Shaping a minibinder against a thiamine pyrophosphate-binding domain

The starting design is a three-helix, 67-residue minibinder. Its target is a bacterial protein containing the N-terminal TPP-binding domain of thiamine pyrophosphate enzymes. All structures and binding changes here are computed, and none is confirmed by measurement.

Target sequence: MKMTTEEAFVKVLQMHGIEHAFGIIGSAMMPVSDLFPAAGIKFWDCAHECNAGMSADGYTRATGKMCMAIAQNGPGITNFVTPIATAYWNHSPLLLVTPQAANKTIEQGGFQEVKQMAAFENMVCYQEEVRDPTRITEVLNRVIEKARRESAPAQINVPRDYWTR

Starting design: HISKAELIANVRRIADDLQREIDENPDEDLEGYRRLARALRELIRRYKDGEIDREEFIYSVTREMVQ

The predicted pose of the binder on its target:
Amino acid sequence: MKMTTEEAFVKVLQMHGIEHAFGIIGSAMMPVSDLFPAAGIKFWDCAHECNAGMSADGYTRATGKMCMAIAQNGPGITNFVTPIATAYWNHSPLLLVTPQAANKTIEQGGFQEVKQMAAFENMVCYQEEVRDPTRITEVLNRVIEKARRESAPAQINVPRDYWTR
Amino acid sequence: HISKAELIANVRRIADDLQREIDENPDEDLEGYRRLARALRELIRRYKDGEIDREEFIYSVTREMVQ
């Protein structure tokens, strides 16, 4: 009936011609990645985030086509730092998708949700966290367009709670 | 930047895929898909005819997907 958040996300990717994703799929992104085959998006499962980011950059440099890198939420996300920095210096437009764990409800000195943004702040041309699931397509569209315009990686950070809405 | 022709083709493919789902599942209530496919095709027409520009087209398409 109503389009789910993950369906809308994938259709925006299709509109922008993003046909390849590189990364490691965990439970936080599985609702989206399950839709990739029907949408014609090829997912390249990588053993390590560094390889995923380097492969995404290499794909764009070889083809001229923008793709995405999908981070698994958790400690391994920082393994994307080197490859995203490399794409930034190579002027490669790249969509970096970082799922945010539904985590602590406490507001103690913890900027757990913000750590993923801070880690990439100086190596992306734009970053935005989706704070309202009804605006996910607006934010995604903005992030993709910024990456293309600036020829650099741009990050969308999505709380995992927003899928299947 | 994705060309105008490519952007139109991508959105038309989305509309066509929605129609295929409707046709292949006649027993399911897919009125939301039907509404979306109609909206997308109308936006394509307006964009082709110059009634809306690229930014307005993309915005309107993304907005239809969350309704």

Binder residues Asn10, Val11 and Ile14 of helix 1, with Val61 of helix 3, gather around target Met15, while binder Ile14, Leu18 and Met65 lie against target Lys11. Helix 2 reaches target Met3 and Glu7. Helix 3 also covers target Thr137 and Asn141, and its Arg54 forms a salt bridge with target Glu145. Each candidate carries mutations to the parent sequence, the best binder so far.

1. Given alanine in place of Ile2 and arginine in place of Leu7, the candidate is expected to fall far short of the parent sequence in binding. Loop residue Ile2 rests against target His16 and Arg148, and Leu7 grazes target Met15. No reliable pose emerges, perhaps because alanine covers less surface and arginine brings charge near methionine.

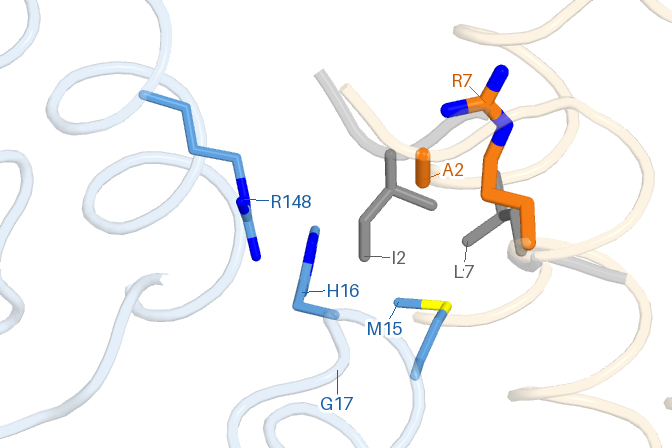
Alanine in place of Ile2 and arginine in place of Leu7 on the parent pose, with old side chains gray, new ones orange, and target Met15, His16 and Arg148 blue. Here and below, any dashes link polar atoms that lie close in one sampled model; a bond that most other predictions lack is treated as absent in the text.

2. For glutamate in place of Asn10 and glycine in place of Val11, the predicted direction of binding is steeply downward. Both original residues touch target Met15, and Asn10 hydrogen-bonds to its backbone. The candidate cannot be placed confidently, plausibly because glutamate lacks the amide's hydrogen-bond donor and glycine offers no side chain.

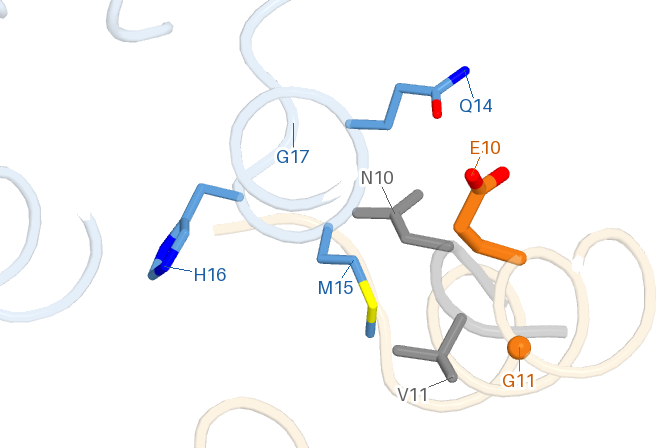
Glutamate in place of Asn10 and glycine in place of Val11, with target Gln14, Met15 and His16.

3. Note isoleucine in place of Asp29 and histidine in place of Thr62: predicted binding drops sharply. Loop residue Asp29 only brushes target Met1, whereas Thr62 sits against target Thr137 and Asn141. A histidine ring may be too bulky there, though no dependable pose shows this.

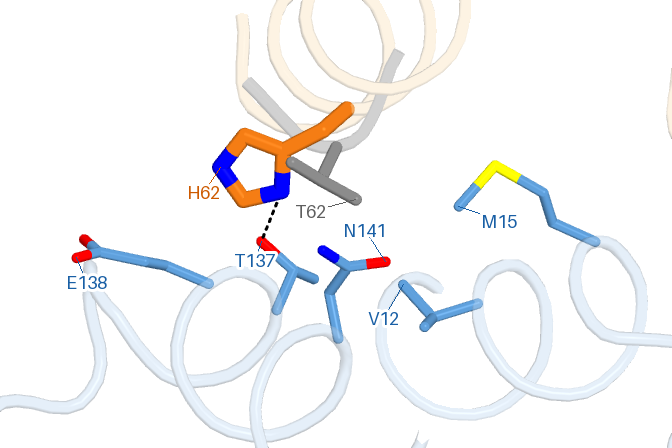
Histidine in place of Thr62, with target Thr137, Glu138 and Asn141.

4. Put lysine in place of Asn10 and glutamate in place of Val66, and the modelled binder ends up much weaker. Its placement is uncertain. Lysine may be too long for the hydrogen bond to target Met15, and glutamate replaces a nonpolar loop contact with target Thr137.

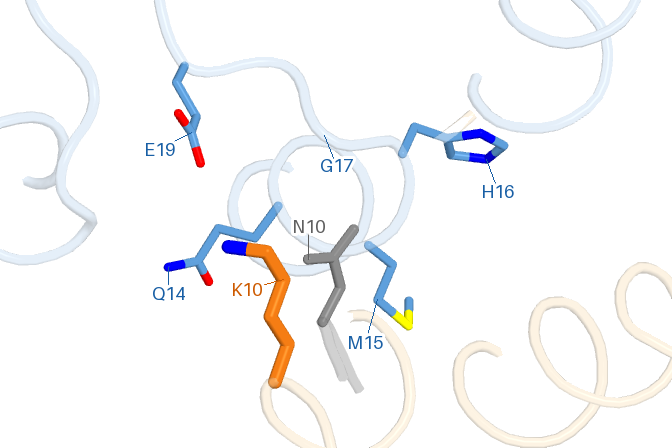
Lysine in place of Asn10, with target Gln14, Met15 and Glu19.

5. If the binder takes glutamate in place of Asp17, glutamine in place of Tyr59 and arginine in place of Val66, binding is predicted to rise. On helix 1, Asp17 scarcely reaches target Gln14, but glutamate, one carbon longer, hydrogen-bonds to it. Position 59 makes no lasting contact either way, and Arg66 only skims target Thr134 and Thr137. The new bond is a plausible cause, though not isolated. All three mutations carry forward.

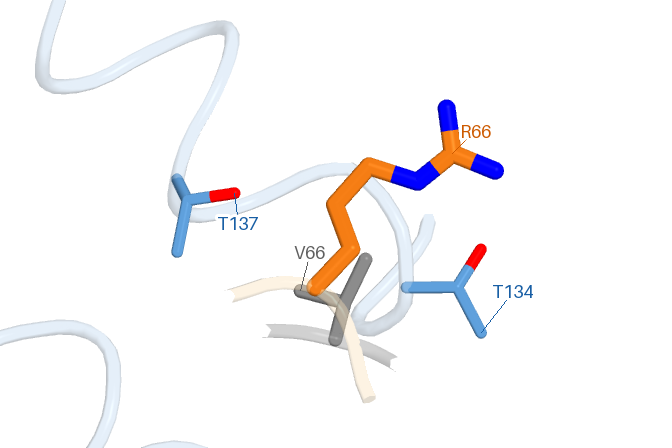
Arginine in place of Val66, with target Thr134 and Thr137.

6. Given threonine in place of Glu17 and asparagine in place of Ile58, expected binding falls far below that of the parent sequence. No trustworthy pose results. Threonine may not reach target Gln14, and polar asparagine replaces a hydrophobic helix 3 contact with target Met15.

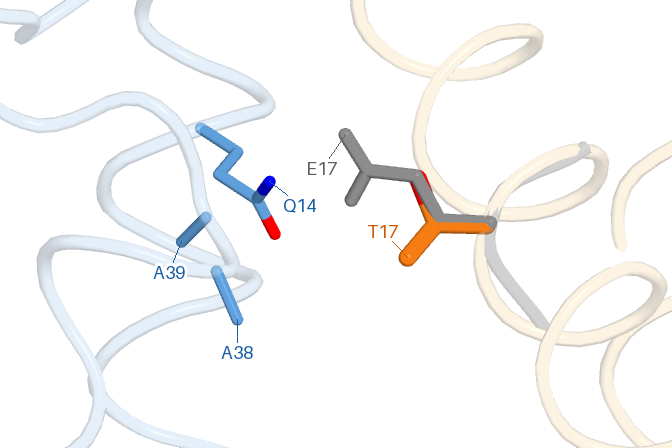
Threonine in place of Glu17 on the parent pose, with target Gln14, Ala38 and Ala39.

7. For tyrosine in place of Ile2 and proline in place of Val11, computed binding heads sharply downward. The pose is unresolved. Tyrosine may crowd target His16 and Arg148, while proline, lacking a backbone NH, may distort helix 1 where it meets target Met15.

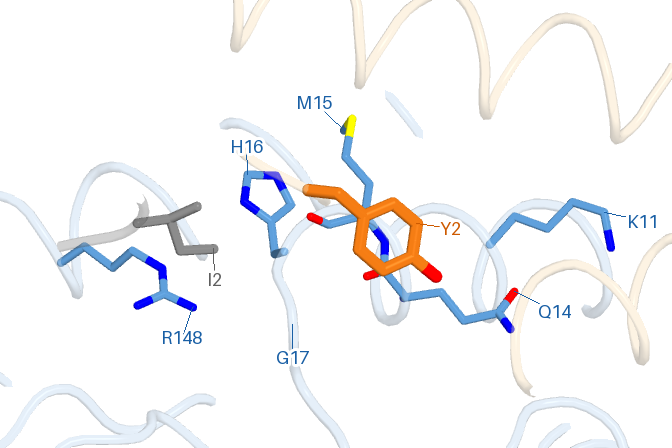
Tyrosine in place of Ile2 on the parent pose, with target His16 and Arg148.

8. Note arginine in place of Glu17 and valine in place of Thr62: predicted binding goes far down. Arginine reverses the charge of the residue bonded to target Gln14, while valine keeps threonine's shape at the contact with target Thr137. Without a credible pose, neither can be singled out.

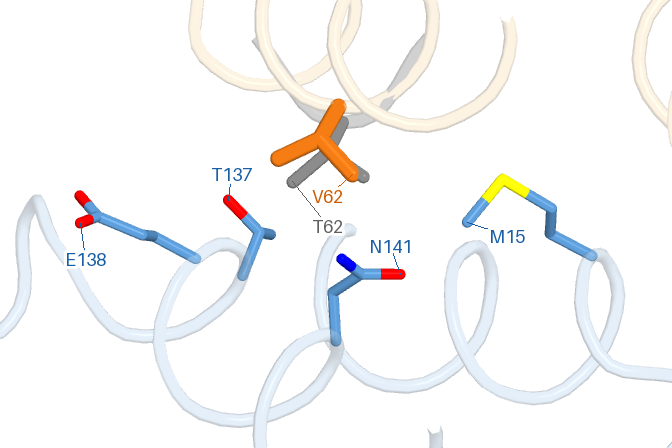
Valine in place of Thr62, with target Thr137, Glu138 and Asn141.

9. Put glutamate in place of Asn10 and methionine in place of Leu18, and the binder is predicted to be far weaker. It finds no convincing placement. The amide that bonds to target Met15 is again absent, and flexible methionine may fit target Lys11 less snugly than leucine.

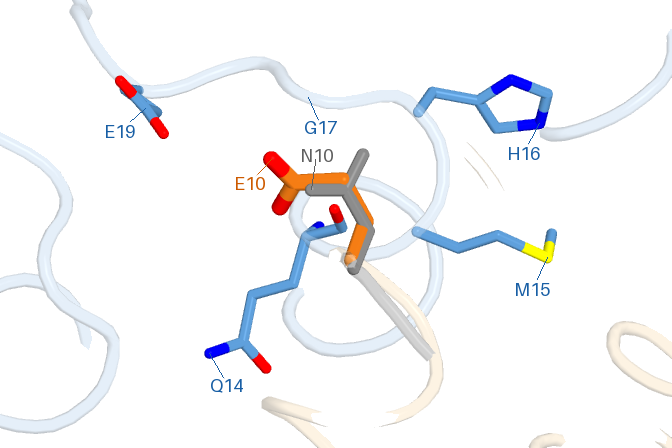
Glutamate in place of Asn10 on the parent pose, with target Gln14, Met15 and Glu19.

10. If the binder takes asparagine in place of Asp29 and isoleucine in place of Leu30, binding is expected to fall steeply. Both loop positions leave target Met1, and Ile30 meets target Ala119 in a shifted pose. Binder Ile2, Ile14 and Leu18 lose target Arg148, Gln14 and Lys11, respectively. The contacts do not explain why such mild mutations move the binder.

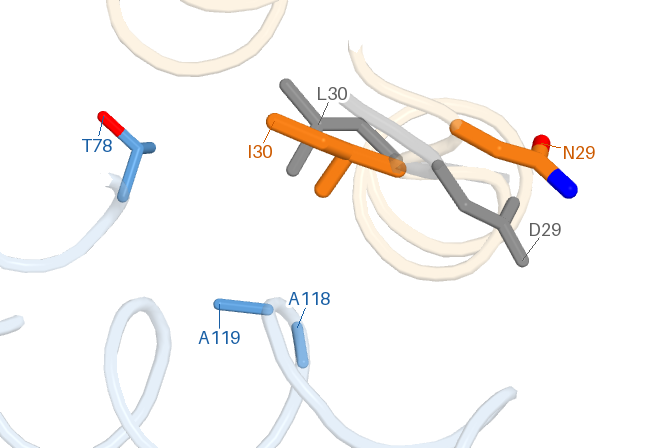
Asparagine in place of Asp29 and isoleucine in place of Leu30, the parent overlaid on the candidate's pose, with target Thr78, Ala118 and Ala119.

11. Given alanine in place of Asn10 and leucine in place of Glu17, the candidate is expected to bind far less well than the parent sequence. Neither new side chain can supply the hydrogen bonds to target Met15 and Gln14, which may be why no clear pose appears.

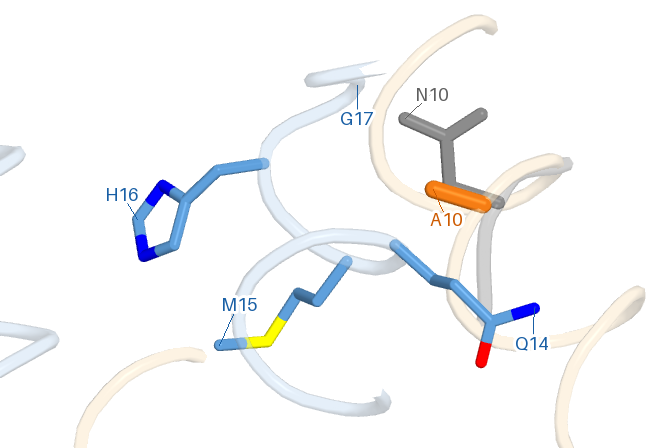
Alanine in place of Asn10 on the parent pose, with target Gln14, Met15 and His16.

12. For leucine in place of Ala37 and valine in place of Thr62, the predicted direction of binding is upward. In the parent sequence, Thr62 leans on target Thr137 alone. Val62 adds target Glu138 and Asn141, plus a backbone hydrogen bond to Thr137, although binder Arg66 now approaches the like-charged target Arg135. Position 37, on helix 2, has no persistent contact before or after, but leucine could help through the fold. Valine also appears in candidate 8, so its companion mutation seems to matter. Both mutations carry forward.

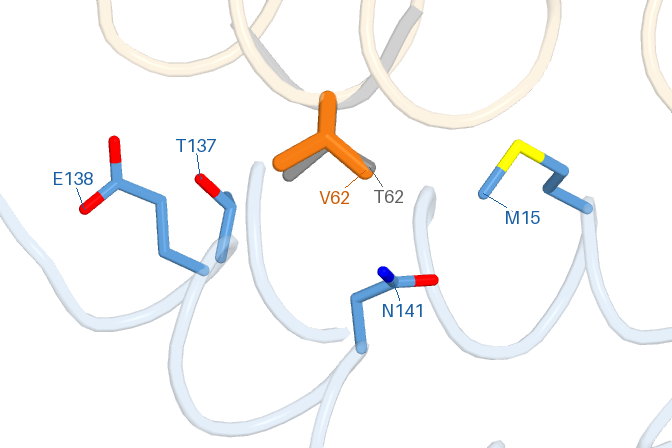
Valine in place of Thr62, with target Met15, Thr137, Glu138 and Asn141.

13. Note aspartate in place of Ile14 and glutamine in place of Leu30: computed binding falls greatly. Ile14 nestles among target Lys11, Gln14 and Met15. The candidate docks differently, with Asp14 hydrogen-bonded to target Ser27 and Ala28, and Gln30 away from target Met1. The cost of burying a charge probably disfavors the original site.

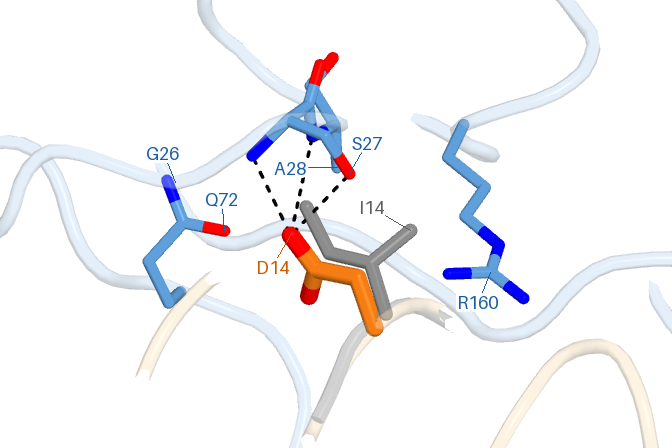
Aspartate in place of Ile14, the parent overlaid on the candidate's pose, with target Ser27 and Ala28.

14. Put glycine in place of Asn10, phenylalanine in place of Arg13 and isoleucine in place of Val62, and modelled binding ends up far weaker. No pose is secure. Glycine removes the amide at target Met15, phenylalanine removes a positive charge near target Glu19, and isoleucine may crowd target Thr137 and Asn141.

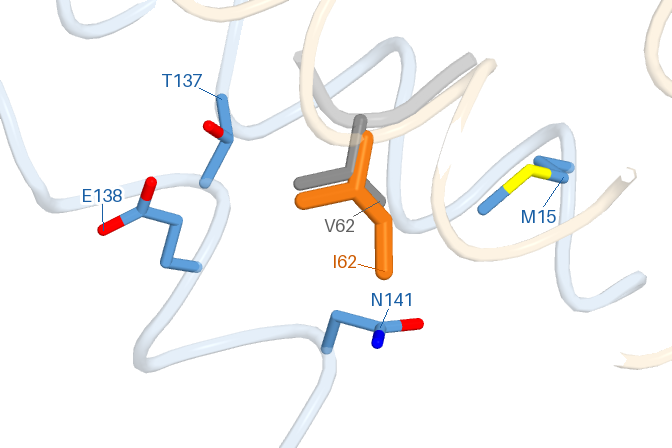
Isoleucine in place of Val62 on the parent pose, with target Thr137, Glu138 and Asn141.

15. If the binder takes valine in place of Ile2 and alanine in place of Val62, predicted binding drops a long way. Val2 hardly reaches target His16 and Arg148. Ala62 keeps the backbone hydrogen bond to target Thr137 but loses target Glu138. Both side chains are smaller, suggesting that lost packing is responsible.

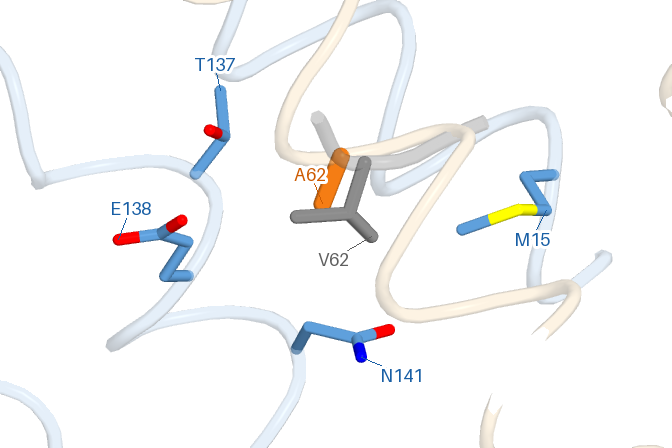
Alanine in place of Val62, with target Thr137, Glu138 and Asn141.

16. Given arginine in place of Glu21 and histidine in place of Asn25, the candidate is expected to surpass the parent sequence in binding. Neither original residue holds a target contact, nor does His25 in the loop. Arg21, on helix 1, lightly touches target Glu7, so charge attraction may help, though the evidence is thin. Both mutations carry forward.

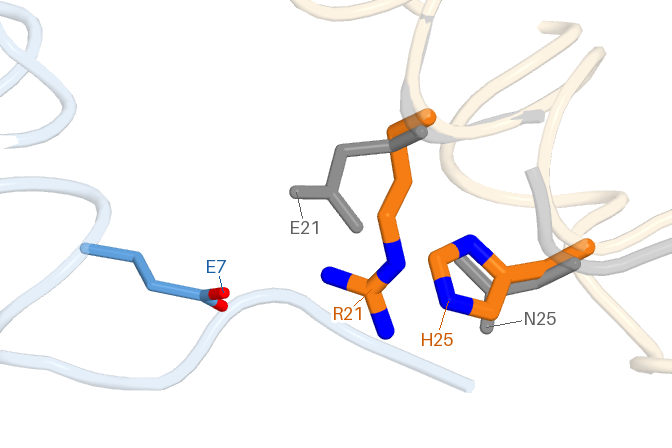
Arginine in place of Glu21 and histidine in place of Asn25, with target Glu7.

17. For valine in place of His1 and aspartate in place of Tyr33, predicted binding heads downward. Tyr33, on helix 2, lies against target Met3 and hydrogen-bonds to target Glu7. Short, acidic aspartate does neither, which probably matters more than position 1 losing its faint contact with target Arg148. Binder Glu55 also nears the like-charged target Glu145.

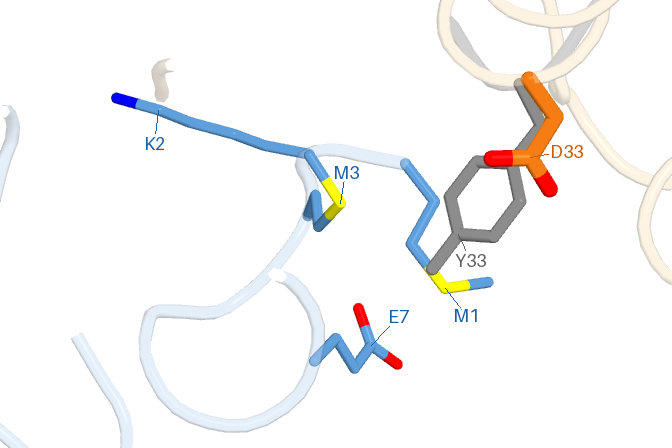
Aspartate in place of Tyr33, with target Met3 and Glu7.

18. Note proline in place of both Ile2 and Tyr33: computed binding goes far down. Pro2 keeps target Arg148 but loses His16, and Pro33 trades target Met3 and Glu7 for a glancing contact with Met1. Binder Leu18, Asp29 and Leu36 also lose contacts, suggesting that proline disturbs helix 2 and its surroundings.

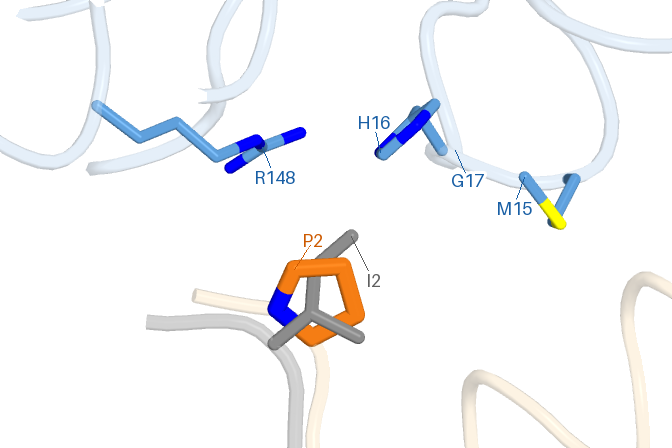
Proline in place of Ile2, with target His16 and Arg148.

The best design is candidate 16, predicted to bind far better than the start, with a confidently modelled interface. It carries the new residues Glu17, Arg21, His25, Leu37, Gln59, Val62 and Arg66.

Final design: HISKAELIANVRRIADELQRRIDEHPDEDLEGYRRLLRALRELIRRYKDGEIDREEFIQSVVREMRQ

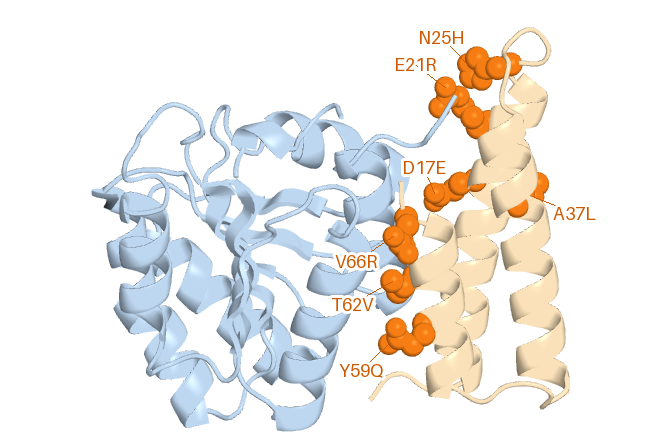
The final complex, with the target pale blue, the binder pale orange, and side chains that differ from the start as orange spheres.

Because the mutations come in groups, preferences at single positions are inferences. The predictions favor hydrophobic side chains at binder positions 11, 14, 18, 58, 61 and 65, around target Met15 and Lys11. Beside them, they favor binder Asn10 for the backbone of target Met15, and binder Glu17, long enough to reach target Gln14. At the edges, they favor isoleucine at position 2 against target His16 and Arg148, tyrosine at 33 for target Met3 and Glu7, and compact, branched valine at 62 against target Thr137, Glu138 and Asn141. They disfavor replacing binder Asn10, putting charge in the hydrophobic patch, resizing positions 2 and 62, altering the loop at 29 and 30, and placing glycine or proline in the contacting helices.